# Mutating a minibinder against a Lachnospiraceae phage tail protein

The starting design is a 93-residue, mostly helical minibinder that lays a short strand alongside a strand of its target, a phage tail protein from Lachnospiraceae. All structures and effects on binding described here are computed predictions, not measurements.

Target sequence, possibly a single domain of the protein: MKYTISDVHRKKIAQATHSAGKIATVAQIALGTGGVDGSGNVKTPAGSATKLTAEVIRRAYTASEKVDDACYEYALVLAENECVGSKISEMMLIDSEGDPICFLNFLPKQKDDIKETYRIRNHYS

Starting binder sequence: QKFKDESKLLKYQQQFQGYPGFAEAMREYGKKKGISKKFVKKVLEEIVFDVGNADEYSLEDFLIEFEKQAGKKISKEEAEKDAKEIIELMKKQ

The predicted pose of the binder on its target:
Amino acid sequence: MKYTISDVHRKKIAQATHSAGKIATVAQIALGTGGVDGSGNVKTPAGSATKLTAEVIRRAYTASEKVDDACYEYALVLAENECVGSKISEMMLIDSEGDPICFLNFLPKQKDDIKETYRIRNHYS
Amino acid sequence: QKFKDESKLLKYQQQFQGYPGFAEAMREYGKKKGISKKFVKKVLEEIVFDVGNADEYSLEDFLIEFEKQAGKKISKEEAEKDAKEIIELMKKQ
Repeated sequence: MKYTISDVHRKKIAQATHSAGKIATVAQIALGTGGVDGSGNVKTPAGSATKLTAEVIRRAYTASEKVDDACYEYALVLAENECVGSKISEMMLIDSEGDPICFLNFLPKQKDDIKETYRIRNHYS
Repeated sequence: QKFKDESKLLKYQQQFQGYPGFAEAMREYGKKKGISKKFVKKVLEEIVFDVGNADEYSLEDFLIEFEKQAGKKISKEEAEKDAKEIIELMKKQ
């Protein structure tokens, strides 16, 4: 998989640590089908991107959990009948201000006709 | 105890879940091993991305933990054999 922190999020981190401000919290997960090129290779997400290449769903995360002191997990549950047959290959975390946090591209996972929970653990290590 | 065991399985699974045909290969493998369809479905419902973690896990390690949580045990040698079988099943997809 290929992972990129957005340029917008990097700027927000820099500003918050300089000015003792708050950074916007994680709010939504988006999934899409545009994470691979025409040859099937996983693309590197551009830091300048503001959205997925081919978004199929965007929703408030369903659950979150602390994994360790430097890592939280966020989950989006797709129901049995949601996005069936979509070849999901890209994901984005979105903050409470609607800005991208990070982009993730990966080998396509075709949504089966079962409930599927998409979990991302964003380690700061 | 339960939460710890489930988290360990998901940790191993993240490396293999995106391979083409993994889900169908695991269904066929579970059938061959007498592992319930319900347990296989429970495992396949979880799609995990652990970003920034540099750890790499073998398919054998995944299979050892998968069988363990299904109430079974396999040796490392059996897991190596079974990992090759899973790869062949994925190619058929």

Backbone hydrogen bonds join the two chains like the rungs of a ladder, with binder E45, I47, F49 and V51 pairing along target T117, R119, R121 and H123. Three of these binder residues also supply nonpolar packing. I47 rests on target K109 and Y118, F49 on target M1, M91, L104 and F106, and V51 on target M1, Y3, L104 and I120.

Acidic side chains complete the arrangement. Binder E45 and E46 form salt bridges with target K115 and R119, respectively, and binder D50 hydrogen-bonds to target H123. Each candidate below is built on, and compared with, the current lead, the best design up to that point.

## A23N

Once A23N is introduced, the predicted interaction with the target strengthens greatly. The alanine, in binder helix 2, only grazes target D112, whereas asparagine forms a hydrogen bond to it. An amide donor suits this acidic loop residue and probably explains the gain, even though binder E24 now brings a like charge near the same aspartate. This candidate becomes the current lead.

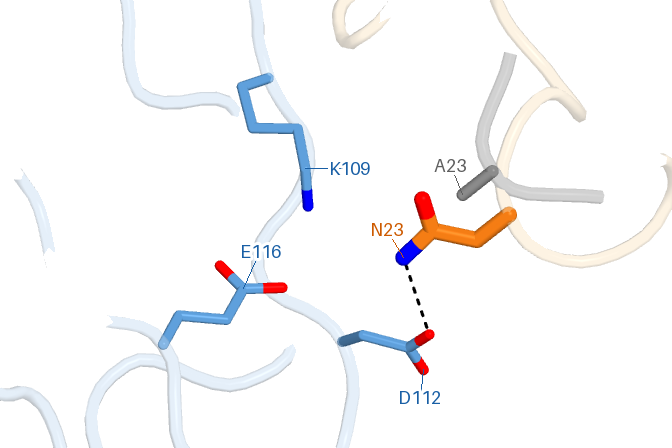
A23N is shown with the old side chain in gray, the new one in orange, and target K109, D112 and E116 in blue. Throughout, dashed lines are the polar contacts of just the one model drawn; the discussion ignores those that don't recur across predictions.

## L10F

In the computational screen, L10F is predicted to leave binding about the same. Neither leucine nor phenylalanine at this helix 1 position makes a steady target contact, so the ring appears to add little. Binder V48 picks up packing against target R121, but the mutation is not kept.

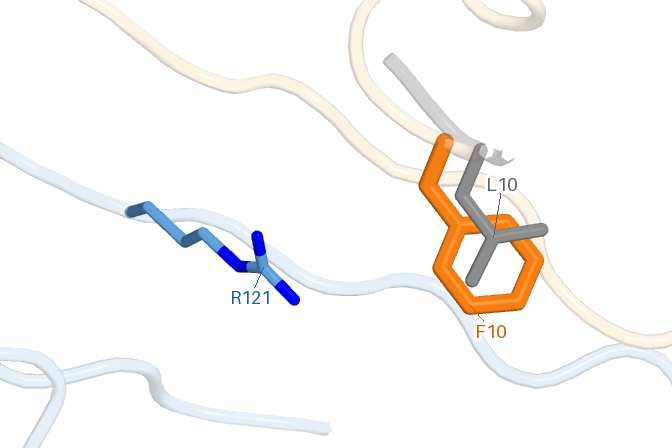
L10F is shown with target R121.

## I47V

The predicted outcome for I47V, relative to the current lead, is a gain. Valine preserves this strand position's backbone bonds to target T117 and R119 and its packing on target K109 and Y118, and adds contact with target E116. The close approach between binder E24 and target D112 also disappears. Both side chains are beta-branched and suit a strand, but the smaller may let the chains settle together more comfortably. I47V is carried forward.

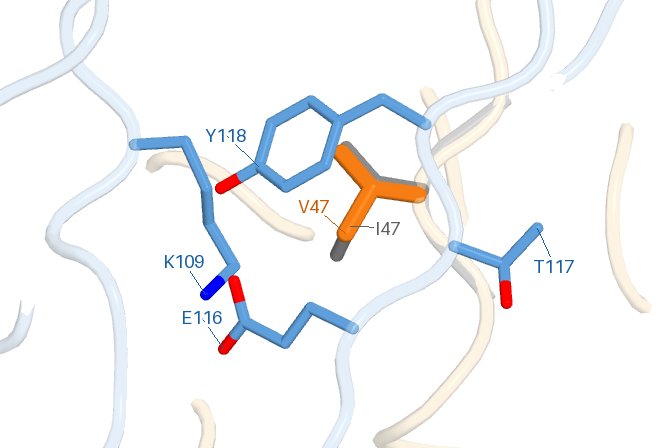
I47V is shown with target K109, E116, T117 and Y118.

## R27N

The R27N candidate is computed to be strongly destabilizing for binding. Arginine reaches from helix 2 to form a salt bridge with target D112, while the shorter, neutral asparagine finds no steady partner. Binder V47 also loses target E116, although binder V51 gains target M1 and N122. The missing charge pair is the likeliest cause, and R27 stays.

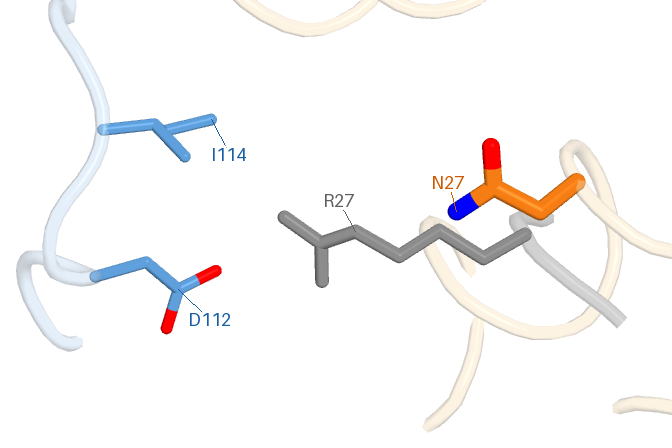
R27N is shown with target D112 and I114.

## F49S/D50E/V51Y

In the model, F49S/D50E/V51Y makes the binder far less sticky toward the target. Of the phenylalanine's packing partners, serine retains only target F106. E50 lies against target L104 and R121 but lacks the aspartate's hydrogen bond to target H123. In the following loop, Y51 merely brushes target E73 and R121, giving up valine's nonpolar contacts and backbone bond.

Binder V47 also loses its backbone bond to target R119. Packing and strand pairing seem to deteriorate together, though no single mutation can be blamed. All three are discarded.

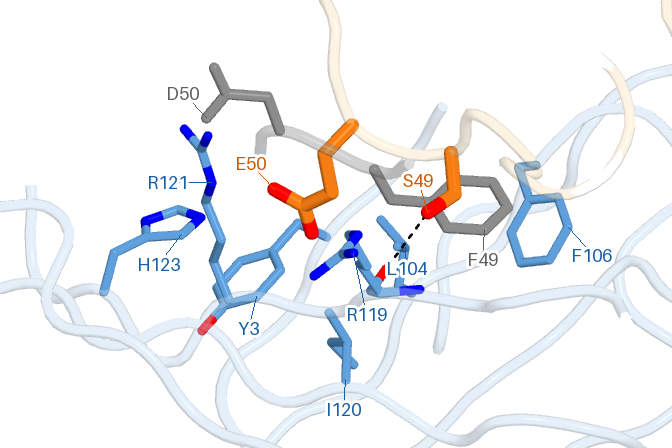
F49S and D50E are shown with target Y3, L104, F106, R119, I120, R121 and H123.

## E6P/L10F/G18H

With E6P/L10F/G18H in place, the modelled interaction strengthens. Position 6, in helix 1, has no steady target contact before or after. F10 now lies against target R119 and R121, while binder V48 loses its packing on the former. In a binder loop, H18 rests on target L107, where glycine only skimmed target P108 and K109.

Either ring could supply useful contact surface. L10F alone was neutral in an earlier background, but it made no steady contact there, so the credit cannot be divided. All three mutations enter the current lead.

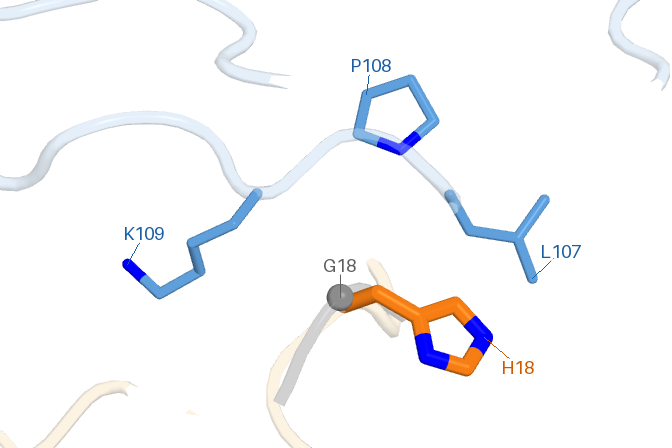
G18H is shown with target L107, P108 and K109.

## L59M/I87E

The screen predicts essentially unchanged binding for L59M/I87E. These positions lie in binder helices 4 and 5, and neither engages the target with its old or new side chain. That probably explains why even a new charge has so little effect on the interface. The current lead stands.

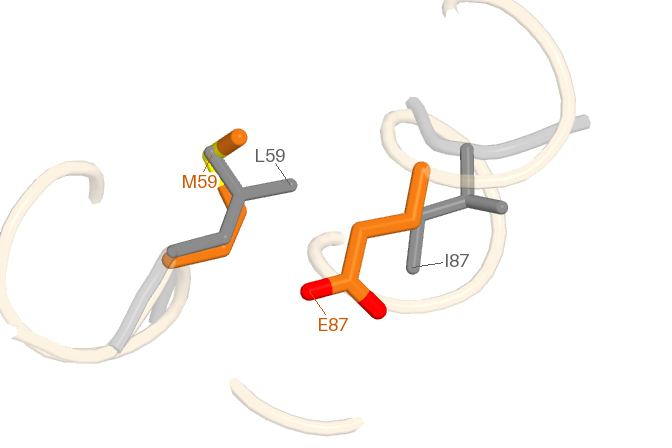
L59M and I87E are shown, with no target residue close enough to be drawn.

## E45F

Against the current lead, the computed result for E45F is a large loss. The glutamate, in helix 3 just before the strand, packs against target K115, forms a salt bridge with it, and makes a backbone bond to target T117. With phenylalanine, the binder cannot be placed reliably on the target, so its new contacts are unknown. Removing the charge pair is a plausible cause, and E45 is retained.

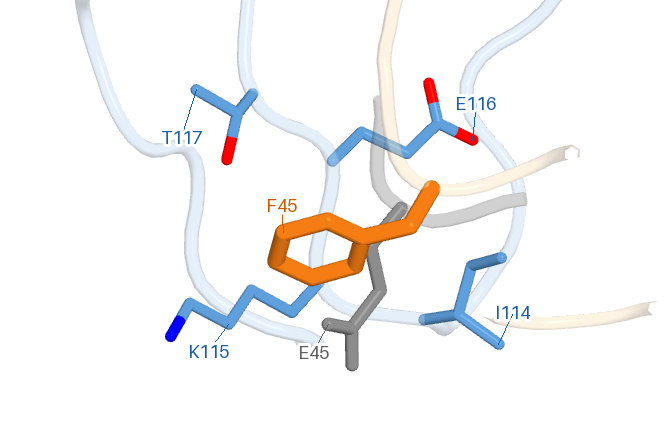
E45F is shown with target I114, K115, E116 and T117.

## F49L

For F49L, the predicted verdict is roughly neutral. Leucine keeps the strand's backbone bonds to target R119 and R121 and still touches target L104 and F106, exchanging target M91 for Y118 and I120. Binder Q17 and H18 gain contacts, while binder V51 loses target I120. This hydrophobic patch apparently accepts an aliphatic side chain about as well as an aromatic one. The current lead is unchanged.

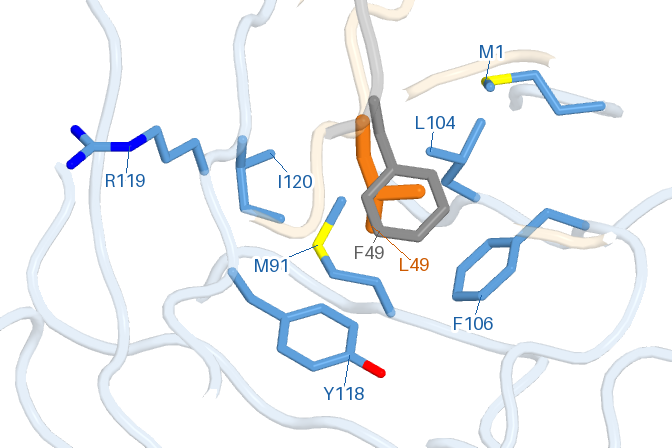
F49L is shown with target M1, M91, L104, F106, Y118, R119 and I120.

## Q17Y/D50E

Q17Y/D50E is expected to leave the binder less sticky toward the target. In helix 1, tyrosine turns a glancing contact with target K109 into packing and hydrogen-bonds to the backbone of target L107. On the strand, E50 gains a salt bridge with target R121 but loses the hydrogen bond to target H123.

The shorter aspartate may fit better, or tyrosine may carry a cost that its contacts do not reveal. The pair does not separate these possibilities, and neither mutation is kept.

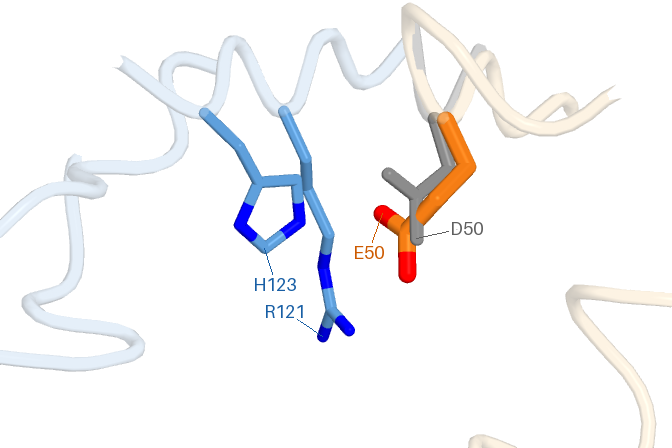
D50E is shown with target R121 and H123.

## F49H

Once F49H is made, the predicted interaction weakens sharply. Histidine touches target M1, L104 and F106, but the position's backbone bonds to target R119 and R121 are gone. Binder V47 also loses a backbone bond, and binder F10 leaves both arginines. Since leucine is tolerated here and serine was part of another large loss, the position seems to need hydrophobic character more than a ring. The candidate is set aside.

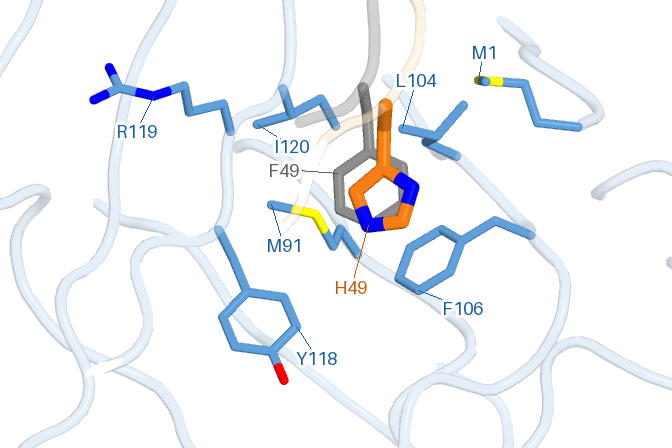
F49H is shown with target M1, M91, L104, F106, Y118, R119 and I120.

## E46R

In the screen, E46R is predicted to weaken binding severely. This strand glutamate forms a salt bridge with target R119, whereas arginine makes only a faint contact with target T117. Binder V47 loses its backbone bond to target R119, and binder F10 loses its packing. Placing a positive charge beside the target's arginine probably disturbs the neighboring strand pairing as well as removing the bridge. E46 stays.

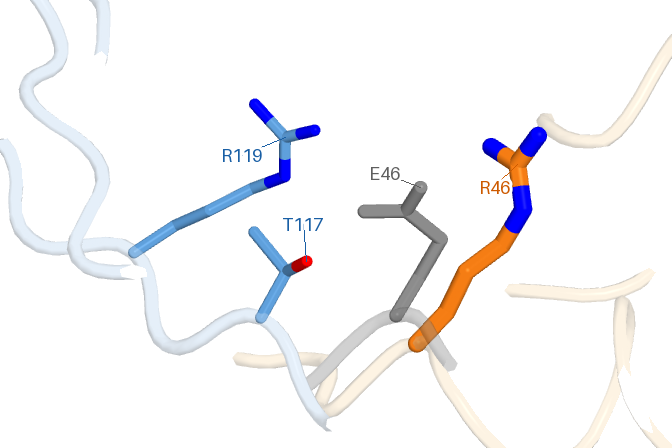
E46R is shown with target T117 and R119.

## H18M/E45A

The modelled outcome for H18M/E45A, compared with the current lead, is a heavy loss. Methionine broadens the loop's contact from target L107 to include F106 and K109. Alanine keeps the backbone bond to target T117 and touches target E116, but gives up the salt bridge with target K115. Binder N23 also loses its hydrogen bond to target D112.

The result agrees with E45F in suggesting that the acid matters, although methionine may contribute. Neither mutation is carried forward.

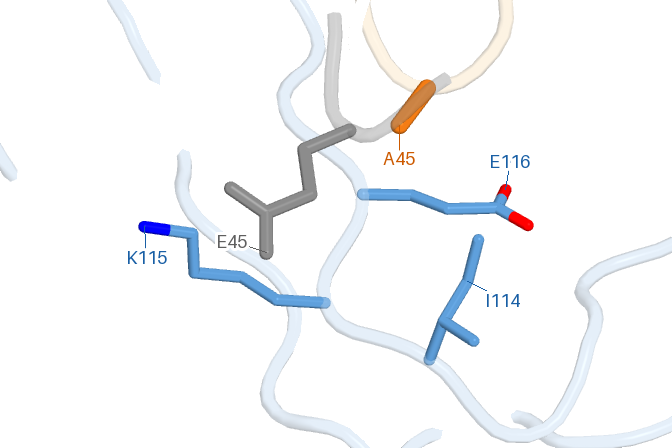
E45A is shown with target I114, K115 and E116.

## Q17Y/V47I

The Q17Y/V47I candidate is predicted to destabilize binding substantially. Tyrosine again bonds to the backbone of target L107, and lies against both that residue and target K109. Isoleucine has the same partners as valine on the strand, so the contacts do not explain the loss. The earlier gain from I47V points toward the reversal, but Q17Y has now appeared in two unfavorable pairs and may share responsibility. Both are dropped.

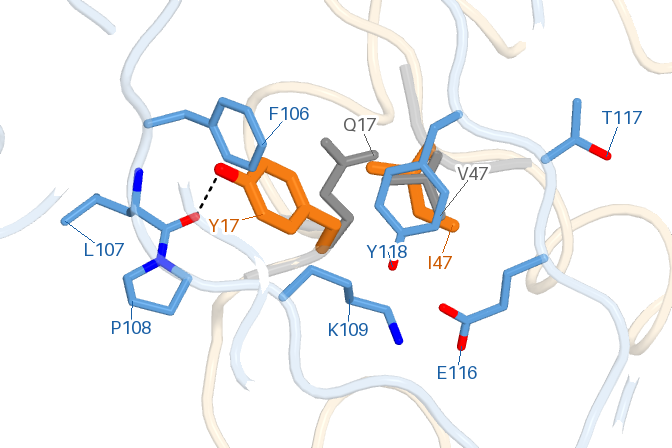
V47I and Q17Y are shown with target residues including L107, K109, E116 and Y118.

## K41N/E45L

In the prediction, K41N/E45L renders the binder much less sticky. In helix 3 of the current lead, K41 leans on target I114 and E45 pairs with target K115. The candidate yields no trustworthy binding geometry from which to read new contacts. Losing the glutamate again accompanies a large decline, though the effect of K41N is not isolated. The current lead is retained.

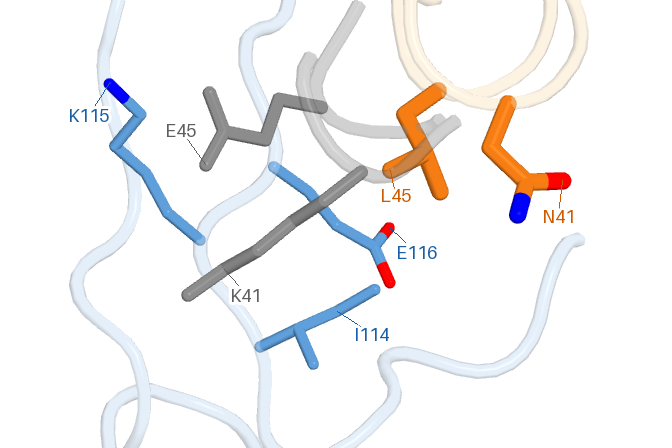
E45L and K41N are shown with target I114, K115 and E116.

## V48W/F49L

When V48W/F49L is introduced, the computed interaction strengthens. Valine hardly reaches target R119, whereas tryptophan lies against both target R119 and R121, which binder F10 no longer contacts. L49 touches target F106 and I120 and preserves its backbone bonds. Binder H18 gains a hydrogen bond to the backbone of target L107, and binder E46 adds packing on target R119.

F49L alone was neutral on this same lead, so tryptophan likely supplies the gain, at least alongside leucine. Neighboring strand side chains point to opposite faces, which would let leucine serve the hydrophobic patch while the broad indole covers the arginines. Both mutations join the current lead.

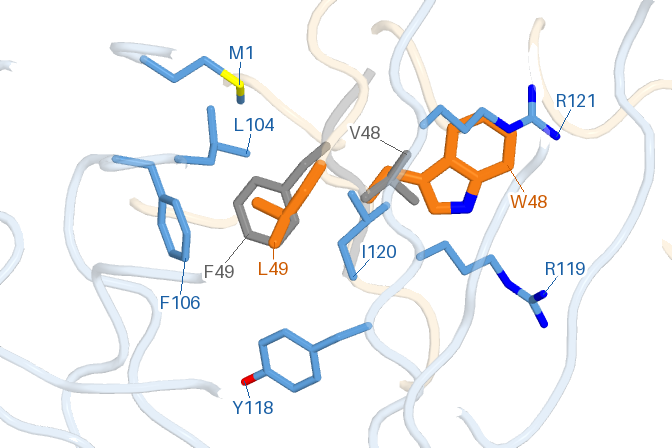
F49L and V48W are shown with target residues including F106, R119, I120 and R121.

## Q14M/V51S

The screen predicts weaker binding for Q14M/V51S. Methionine in helix 1 firms up a marginal contact with target M1. Serine keeps target Y3 and adds hydrogen bonds to the backbone of target R121 and H123, but loses valine's packing on target L104 and N122. Binder W48 also loses target R121. The new polar bonds may not repay the lost packing, although the two mutations cannot be judged separately. Neither is kept.

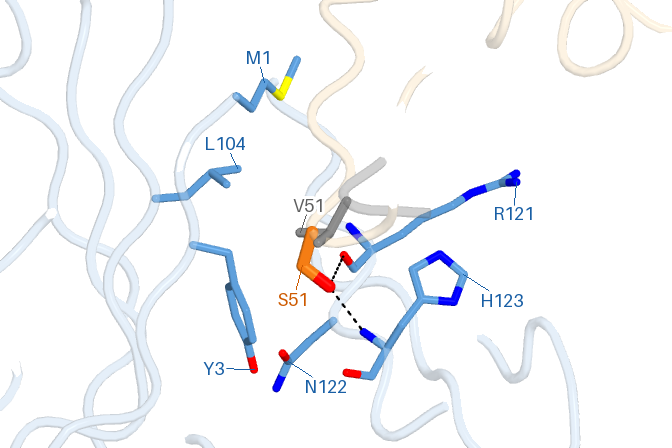
V51S is shown with target M1, Y3, L104, R121, N122 and H123.

## The final design

The best design overall carries E6P/L10F/G18H/A23N/I47V/V48W/F49L. It is predicted to bind far better than the starting design, and its interface is modelled with confidence.

Final binder sequence: QKFKDPSKLFKYQQQFQHYPGFNEAMREYGKKKGISKKFVKKVLEEVWLDVGNADEYSLEDFLIEFEKQAGKKISKEEAEKDAKEIIELMKKQ

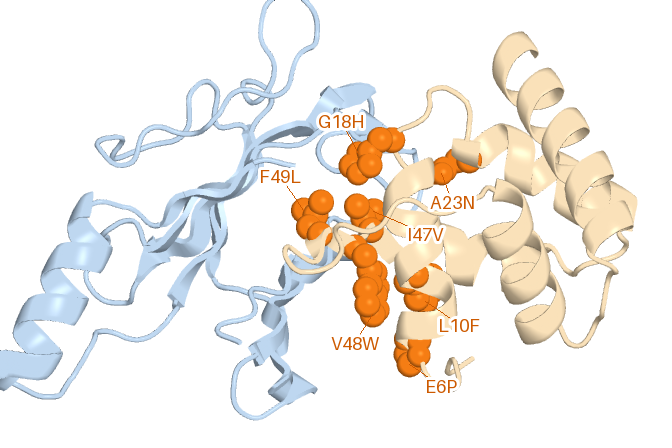
The final complex is shown with the target in pale blue, the binder in pale orange, and side chains that differ from the start as orange spheres.

## What this target wants from a binder

The predictions favor a binder that pairs its backbone with target T117 through R121 and matches the surrounding charges. Glutamates at binder positions 45 and 46 meet target K115 and R119, while binder N23 and R27 offer target D112 a hydrogen bond and a salt bridge.

Along the binder strand, the models prefer compact valine at 47, accept phenylalanine or leucine at 49, and favor tryptophan at 48 alongside that leucine. Binder H18, D50 and V51 also appear suitable, though their support comes only from combined mutations.

The predictions argue against removing the charges at binder positions 27 and 45, reversing the charge at 46, or putting a polar side chain at 49. Added contacts elsewhere do not reliably make up for disturbing these charge pairs, the hydrophobic packing or the backbone ladder.